The target was a bacterial GYD domain-containing protein.

Target sequence: MKVVTIGSYSQAGLAALADATYEQRRAAMDELYSACGGKIIDYFFCDGDADFIAIAEVPSREVNKGMLNNALATGATVNLRSWYEIDLSAVTESQRKARDTFKPITE

Starting minibinder sequence: GREGVDLLRELGFDVPEEEADEIDRKAQRIVERQRAKGRSEEDVRAILKAVADFMMAGAKRRAQ

Here is the predicted structure of the unmutated complex.
């Protein structure tokens, strides 16, 4: 399943970043996601409310949550948030069922 | 040996002996993969350090 994760570095993480290149950090992210059965689709640093964005495939929400929990526990990152791919057809099927089973008072 | 663990300790990580074999296997796989891609030894060390920064808080122990 696809997932987008945004996050920021802690003070310690930012200090460690000073000597890093993008290629080193991307290779490290590739290793981290592969170790958990996932794959980085794209990874980039950004200027805004977060320091980086990771777009990846992961086997499950639980795998991604475990990775985020561990990354937070190490103290290298803060404010990790993820958005998961959902099946639009399954969502709209449920939406139609709700609409058709229950008619609101309209008019 | 435990070349992966030796490198992690050199990089400043505290690797407990009871976990050293498993950590060594993981670290050596990373090192071997990056060398096979033609990375310099400087890059291999930086990549391993970055991975360890994200993964090892639960494995670290403070020396007493």
């Amino acid at each position: 399943m696809k997932v987008v994760t945004i996050g920021s570095y802690s003070q310690a993480g930012l200090a460690a970043l000073a000597d890093a290149t993008y290629e080193q950090r991307r290779a490290a992210m590739d290793e981290l996601y592969s170790a958990c059965g996932g794959k980085i689709i794209d990874y980039f640093f950004c200027d805004g409310d977060a320091d980086f964005i990771a777009i990846a495939e992961v086997p499950s929400r639980e795998v991604n949550k475990g990775m985020l929990n561990n990354a937070l526990a190490t103290g290298a990152t803060v404010n990790l948030r993820s958005w998961y791919e959902i099946d639009l057809s399954a969502v709209t099927e449920s939406q139609r069922k709700a609409r058709d089973t229950f008619k609101p008072i309209t008019e | 040996g435990r070349e992966g663990v030796d490198l992690l300790r050199e990089l400043g990580f505290d690797v407990p002996e009871e976990e050293a074999d498993e950590i060594d296997r993981k670290a050596q796989r990373i090192v071997e993969r990056q060398r096979a891609k033609g990375r310099s030894e400087e890059d291999v060390r930086a990549i391993l350090k970055a991975v360890a920064d994200f993964m090892m808080a639960g494995a670290k122990r403070r020396a007493q």

All structures and effects were derived from computational predictions, and none was measured.

V51F was likely a setback relative to the starting design, which remained the reference. In helix 3 of the binder, Val51 had rested against target Ala28 and Leu32. With phenylalanine there, the complex could not be modelled reliably, possibly because the ring was too large for the space.

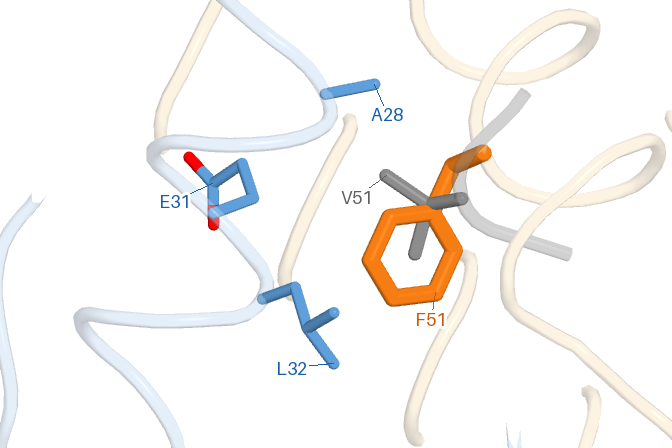
V51F beside target Ala28, Glu31 and Leu32, with the old side chain in gray, the new one in orange and target residues in blue. These views use one predicted model apiece and draw its polar contacts as dashes; the description keeps to bonds found in a majority of the models.

The M55G variant was predicted to bind more strongly than the reference, and replaced it. Met55, in the binder loop after helix 3, had contacted target Leu32 and made a backbone hydrogen bond to target Asn70. Glycine kept only the hydrogen bond, while binder Phe54 traded target Leu32 for Arg25. Removing the side chain may have let the neighboring ring settle more favorably.

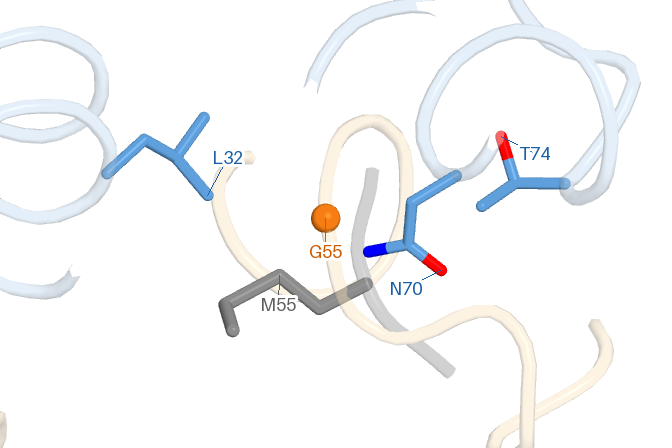
M55G with target Leu32, Asn70 and Thr74.

Engineered into the reference, Q34V+A50Q greatly loosened predicted binding. Binder Gln34, in helix 2, had hydrogen-bonded to target Glu31, and binder Ala50, in helix 3, had grazed target Arg25 and Ala28. No dependable binding mode emerged. Valine cannot supply that hydrogen bond and glutamine may have crowded position 50, but the effects were not separated.

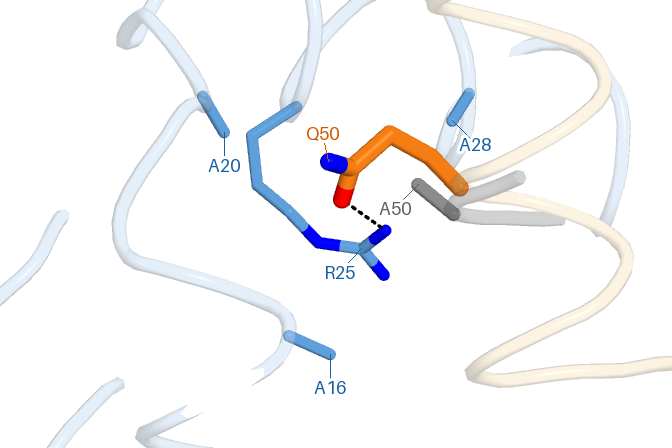
A50Q with target Ala16, Ala20, Arg25 and Ala28.

F54W was likely a step backward. At the end of binder helix 3, Phe54 had nestled among target Tyr9, Arg25, Ala76 and Thr77. Tryptophan retained Tyr9 and Arg25 and made a backbone hydrogen bond to target Asn70, but exchanged Ala76 and Thr77 for Met29 and Leu32. The larger ring apparently could not occupy the same seat against the target loop.

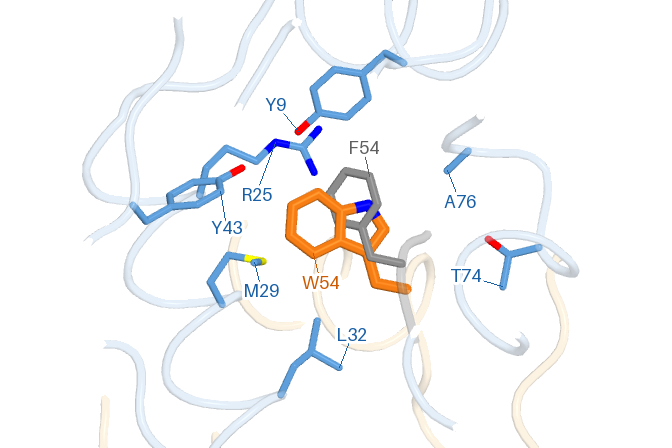
F54W with target Tyr9, Arg25, Met29, Leu32 and Ala76.

The I47Q variant was expected to bind far more weakly than the reference. Ile47, in binder helix 3, had covered target Gln24, Ala27 and Ala28, and the variant could not be placed with confidence. A polar amide was presumably a poor match for the alanine methyl groups of this patch.

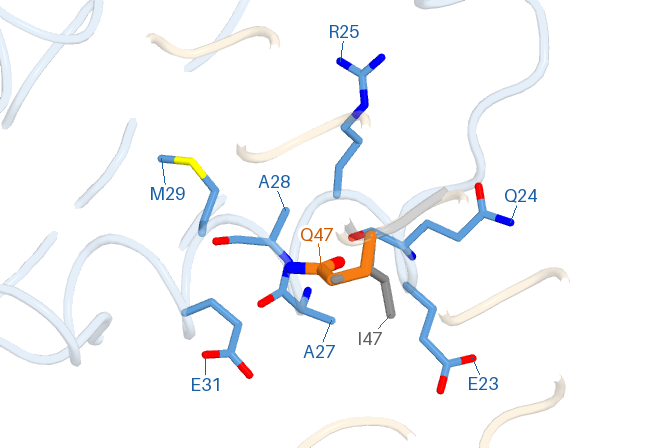
I47Q laid onto the earlier design's pose, near target Gln24, Ala27 and Ala28.

Introducing Q34R sharply weakened modelled binding. The hydrogen bond from binder Gln34 to target Glu31 had no identifiable replacement, because the variant's position was uncertain. Arginine can pair with glutamate, so the result suggested that complementary charge was insufficient without suitable length and geometry.

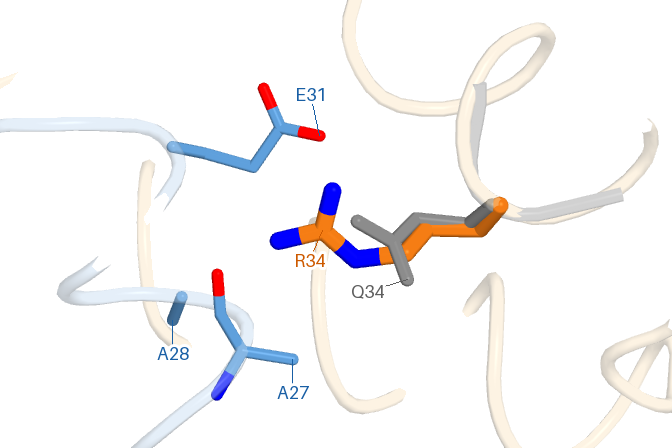
Q34R laid onto the earlier design's pose, near target Ala27, Ala28 and Glu31.

Q34Y was likely a major setback. This design also lacked a well-defined complex. Although tyrosine can donate a hydrogen bond, its rigid ring may have prevented it from meeting target Glu31 as the binder's flexible glutamine had.

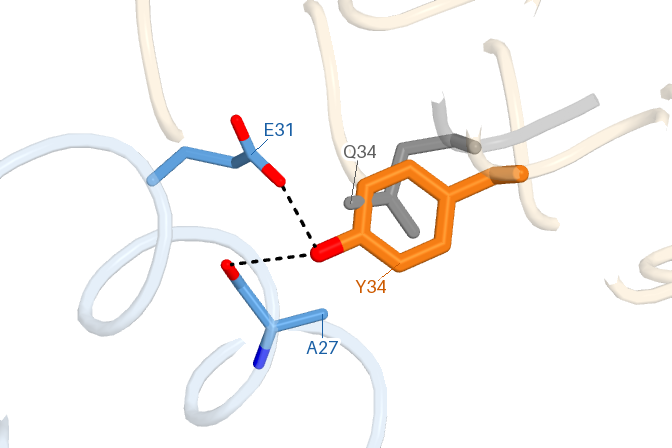
Q34Y with target Ala27 and Glu31.

The F54S variant was predicted to show much weaker binding than the reference. The edit removed the binder ring that had lain against target Tyr9, Arg25, Ala76 and Thr77, and no trustworthy arrangement remained. Serine was probably too small and polar to fill that site.

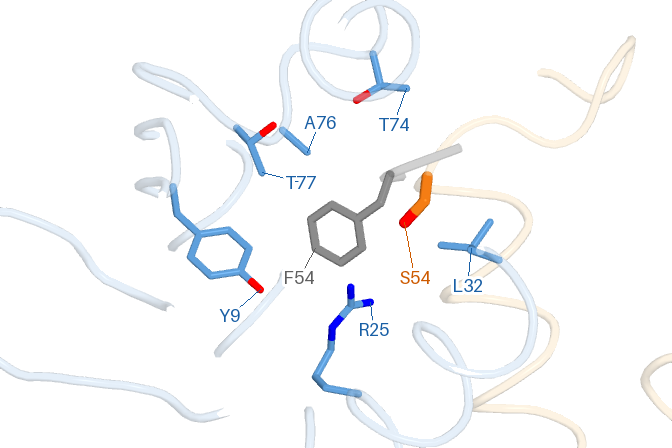
F54S with target Tyr9, Arg25, Ala76 and Thr77.

Built into the reference, A57P tightened predicted binding and was carried forward with M55G. In the binder loop, Ala57 had only brushed target Asn70, Ala73 and Thr74, whereas proline sat firmly against them. Binder Asp53 gained contact with target Ala16, and binder Phe54 with target Gly13 and Ala16, although Phe54 left target Thr77 and binder Val51 left target Leu32. Proline may have both added nonpolar surface and restrained the loop.

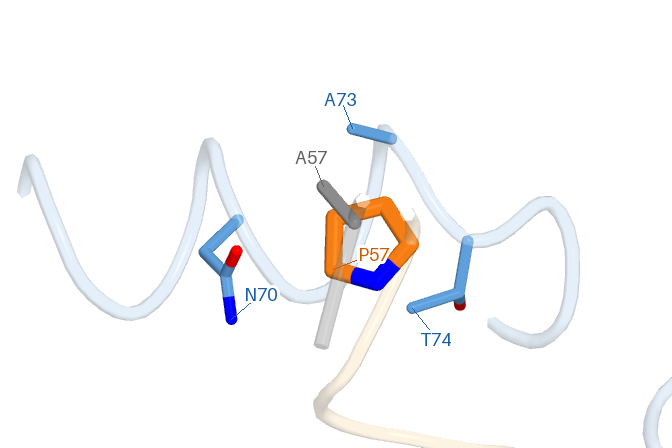
A57P with target Asn70, Ala73 and Thr74.

Q28E+G55F was likely a large step backward. Binder position 28, in helix 2, made no persistent target contact with either residue. Binder Phe55 kept the backbone hydrogen bond to target Asn70 and reached target Leu32. Binder Ala50 and Phe54 gained target Arg25 and Thr77, respectively, but binder Asp53 and Phe54 lost target Ala16. Bulk at position 55 may have displaced the helix end, although a cost from the added charge could not be excluded.

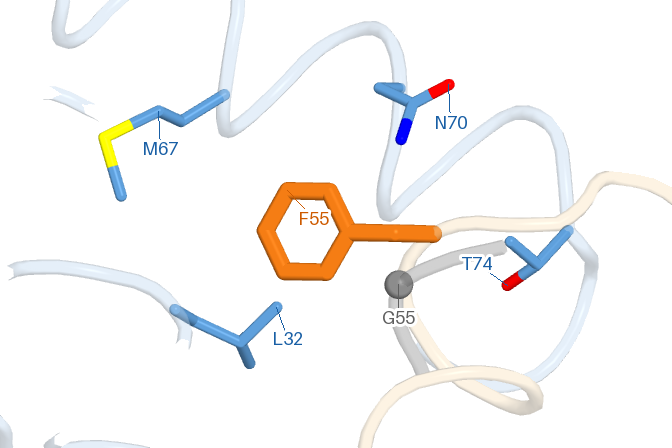
G55F with target Leu32, Met67, Asn70 and Thr74.

The F54Q variant was expected to bind much less strongly than the reference. Binder Phe54 had by then engaged target Tyr9, Gly13, Ala16, Arg25 and Ala76, whereas glutamine gave no reliable placement. As with serine, a polar side chain seemed unable to replace the broad hydrophobic face of the ring.

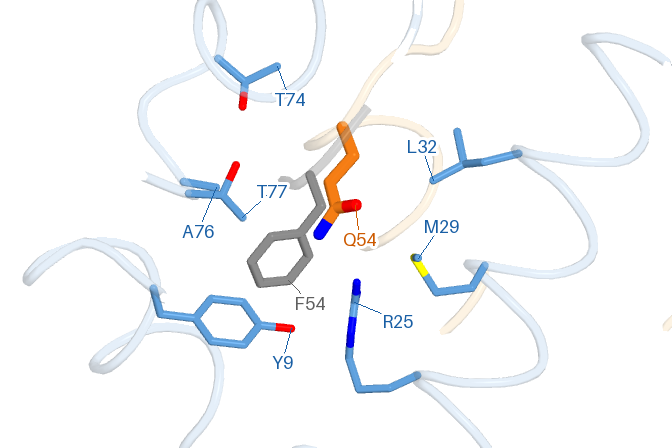
F54Q with target Tyr9, Arg25, Ala76 and Thr77.

Added to the reference, M56Q greatly loosened computed binding. Met56, in the binder loop, had lightly touched target Thr74, while glutamine lay against target Leu32. Binder Ala50, Asp53 and Phe54 gained target Arg25, Ala76 and Met29, respectively. However, Asp53 lost target Ala16, and Phe54 lost target Gly13 and Ala16, suggesting that a rearranged loop had drawn the helix end away from a favorable patch.

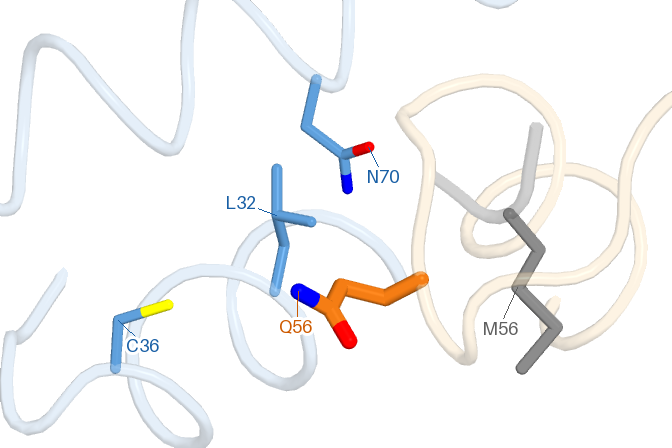
M56Q with target Leu32, Cys36 and Asn70.

G55K+R61I was likely a severe setback. In the binder loop, Gly55 had made the backbone hydrogen bond to target Asn70, and Arg61 had skimmed target Ala16. The variant had no clear binding mode. A long, charged lysine may have fitted poorly near target Leu32, but neither edit was examined alone.

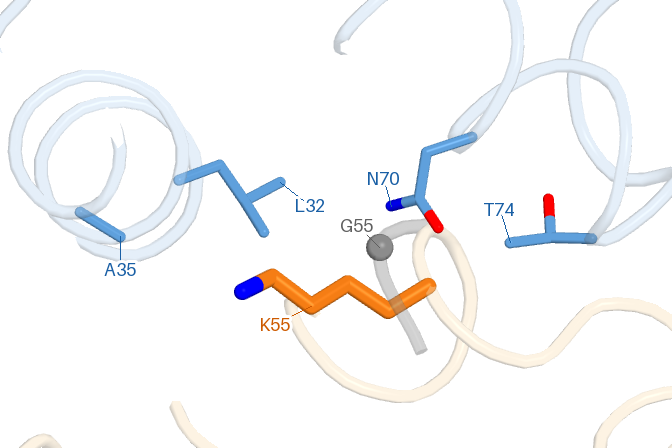
G55K laid onto the earlier design's pose, near target Leu32, Ala35, Asn70 and Thr74.

The Q34W variant was predicted to bind far more weakly than the reference. Tryptophan preserved the hydrogen bond to target Glu31 and leaned against target Ala27 and Glu31. Binder Arg33 also gained packing against Glu31, while binder Ile47 lost target Ala28. These contacts did not readily explain so large a decline.

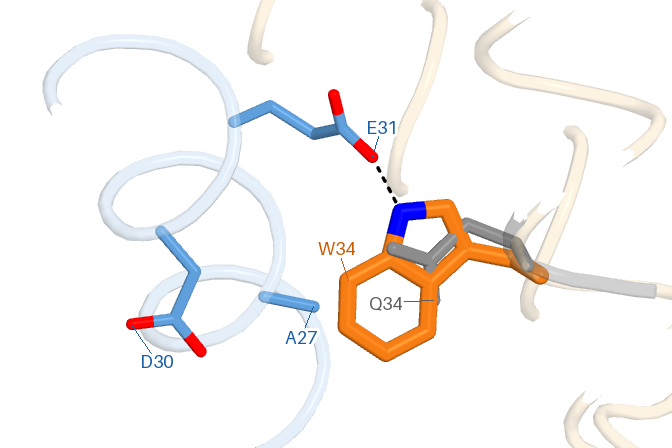
Q34W with target Ala27, Asp30 and Glu31.

Engineered into the reference, D53Y sharply loosened modelled binding. Asp53, in binder helix 3, had contacted target Ala16 and made a backbone hydrogen bond to target Thr74. Tyrosine instead hydrogen-bonded to the backbone of target Ala12 and covered target Gly13, Ala16 and Ala76. Binder Val51 regained target Leu32, but binder Phe54 lost Gly13 and Ala16, suggesting that the two rings competed for the same surface.

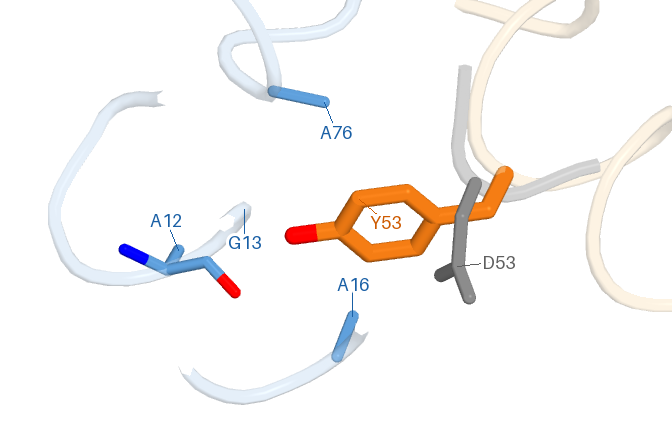
D53Y with target Ala12, Gly13, Ala16 and Ala76.

I30V+A50S was likely an improvement, and became the reference. In binder helix 2, Val30 rested against target Glu31 as isoleucine had. Binder Ser50 hydrogen-bonded to target Arg25, where alanine had only grazed Arg25 and Ala28. Binder Arg29 also gained a salt bridge with target Glu31, a hydrogen bond to target Ser34 and contact with target Ala35. The small hydroxyl may have suited Arg25, and the shorter valine may have made room for Arg29, but their contributions were not separated.

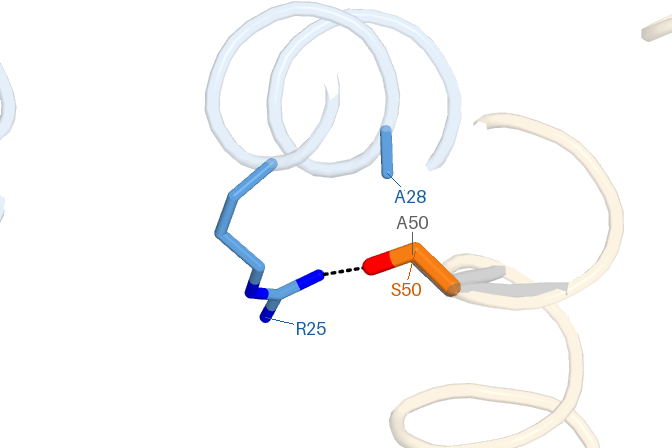
A50S with target Arg25 and Ala28.

The best design carried I30V+A50S+M55G+A57P. It had a confidently modelled interface and was predicted to bind far more strongly than the starting design.

Final minibinder sequence: GREGVDLLRELGFDVPEEEADEIDRKAQRVVERQRAKGRSEEDVRAILKSVADFGMPGAKRRAQ

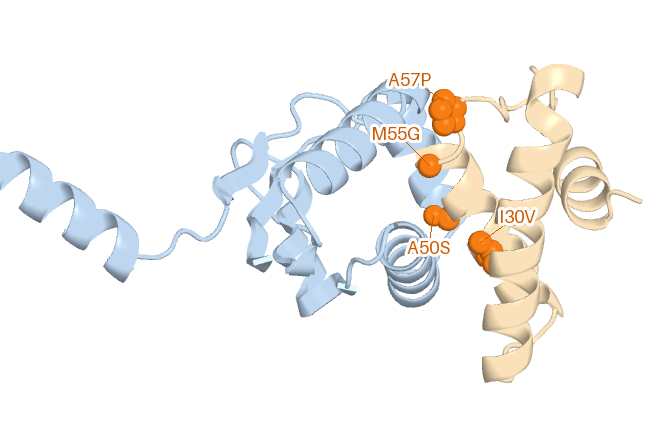
The final complex, with the target in pale blue, the binder in pale orange and the side chains that differ from the start as orange spheres.

Overall, the predictions favored a closely fitted hydrophobic face on binder helix 3: isoleucine at 47 over target Gln24, Ala27 and Ala28, a compact valine at 51 against target Ala28 and Leu32, and phenylalanine at 54 among target Tyr9, Gly13, Ala16, Leu17, Arg25, Ala76 and Thr77. In the following binder loop, they favored glycine at 55, with its backbone bond to target Asn70, methionine at 56, and proline at 57 against target Asn70, Ala73 and Thr74.

Around this core, the favored design placed polar partners. Binder Arg29, Arg33 and Gln34 met target Glu31, binder Asp43 met target Gln24, binder Lys49 and Arg61 met target Asp19, and binder Ser50, introduced together with Val30, met target Arg25. The predictions disfavored polar replacements at binder positions 47, 54 and 56, aromatic bulk at 51 and 53, a larger ring at 54, and every tested substitute for Gln34, even one that kept its hydrogen bond. Large side chains at 55 also appeared unfavorable, although only methionine was compared with glycine in isolation.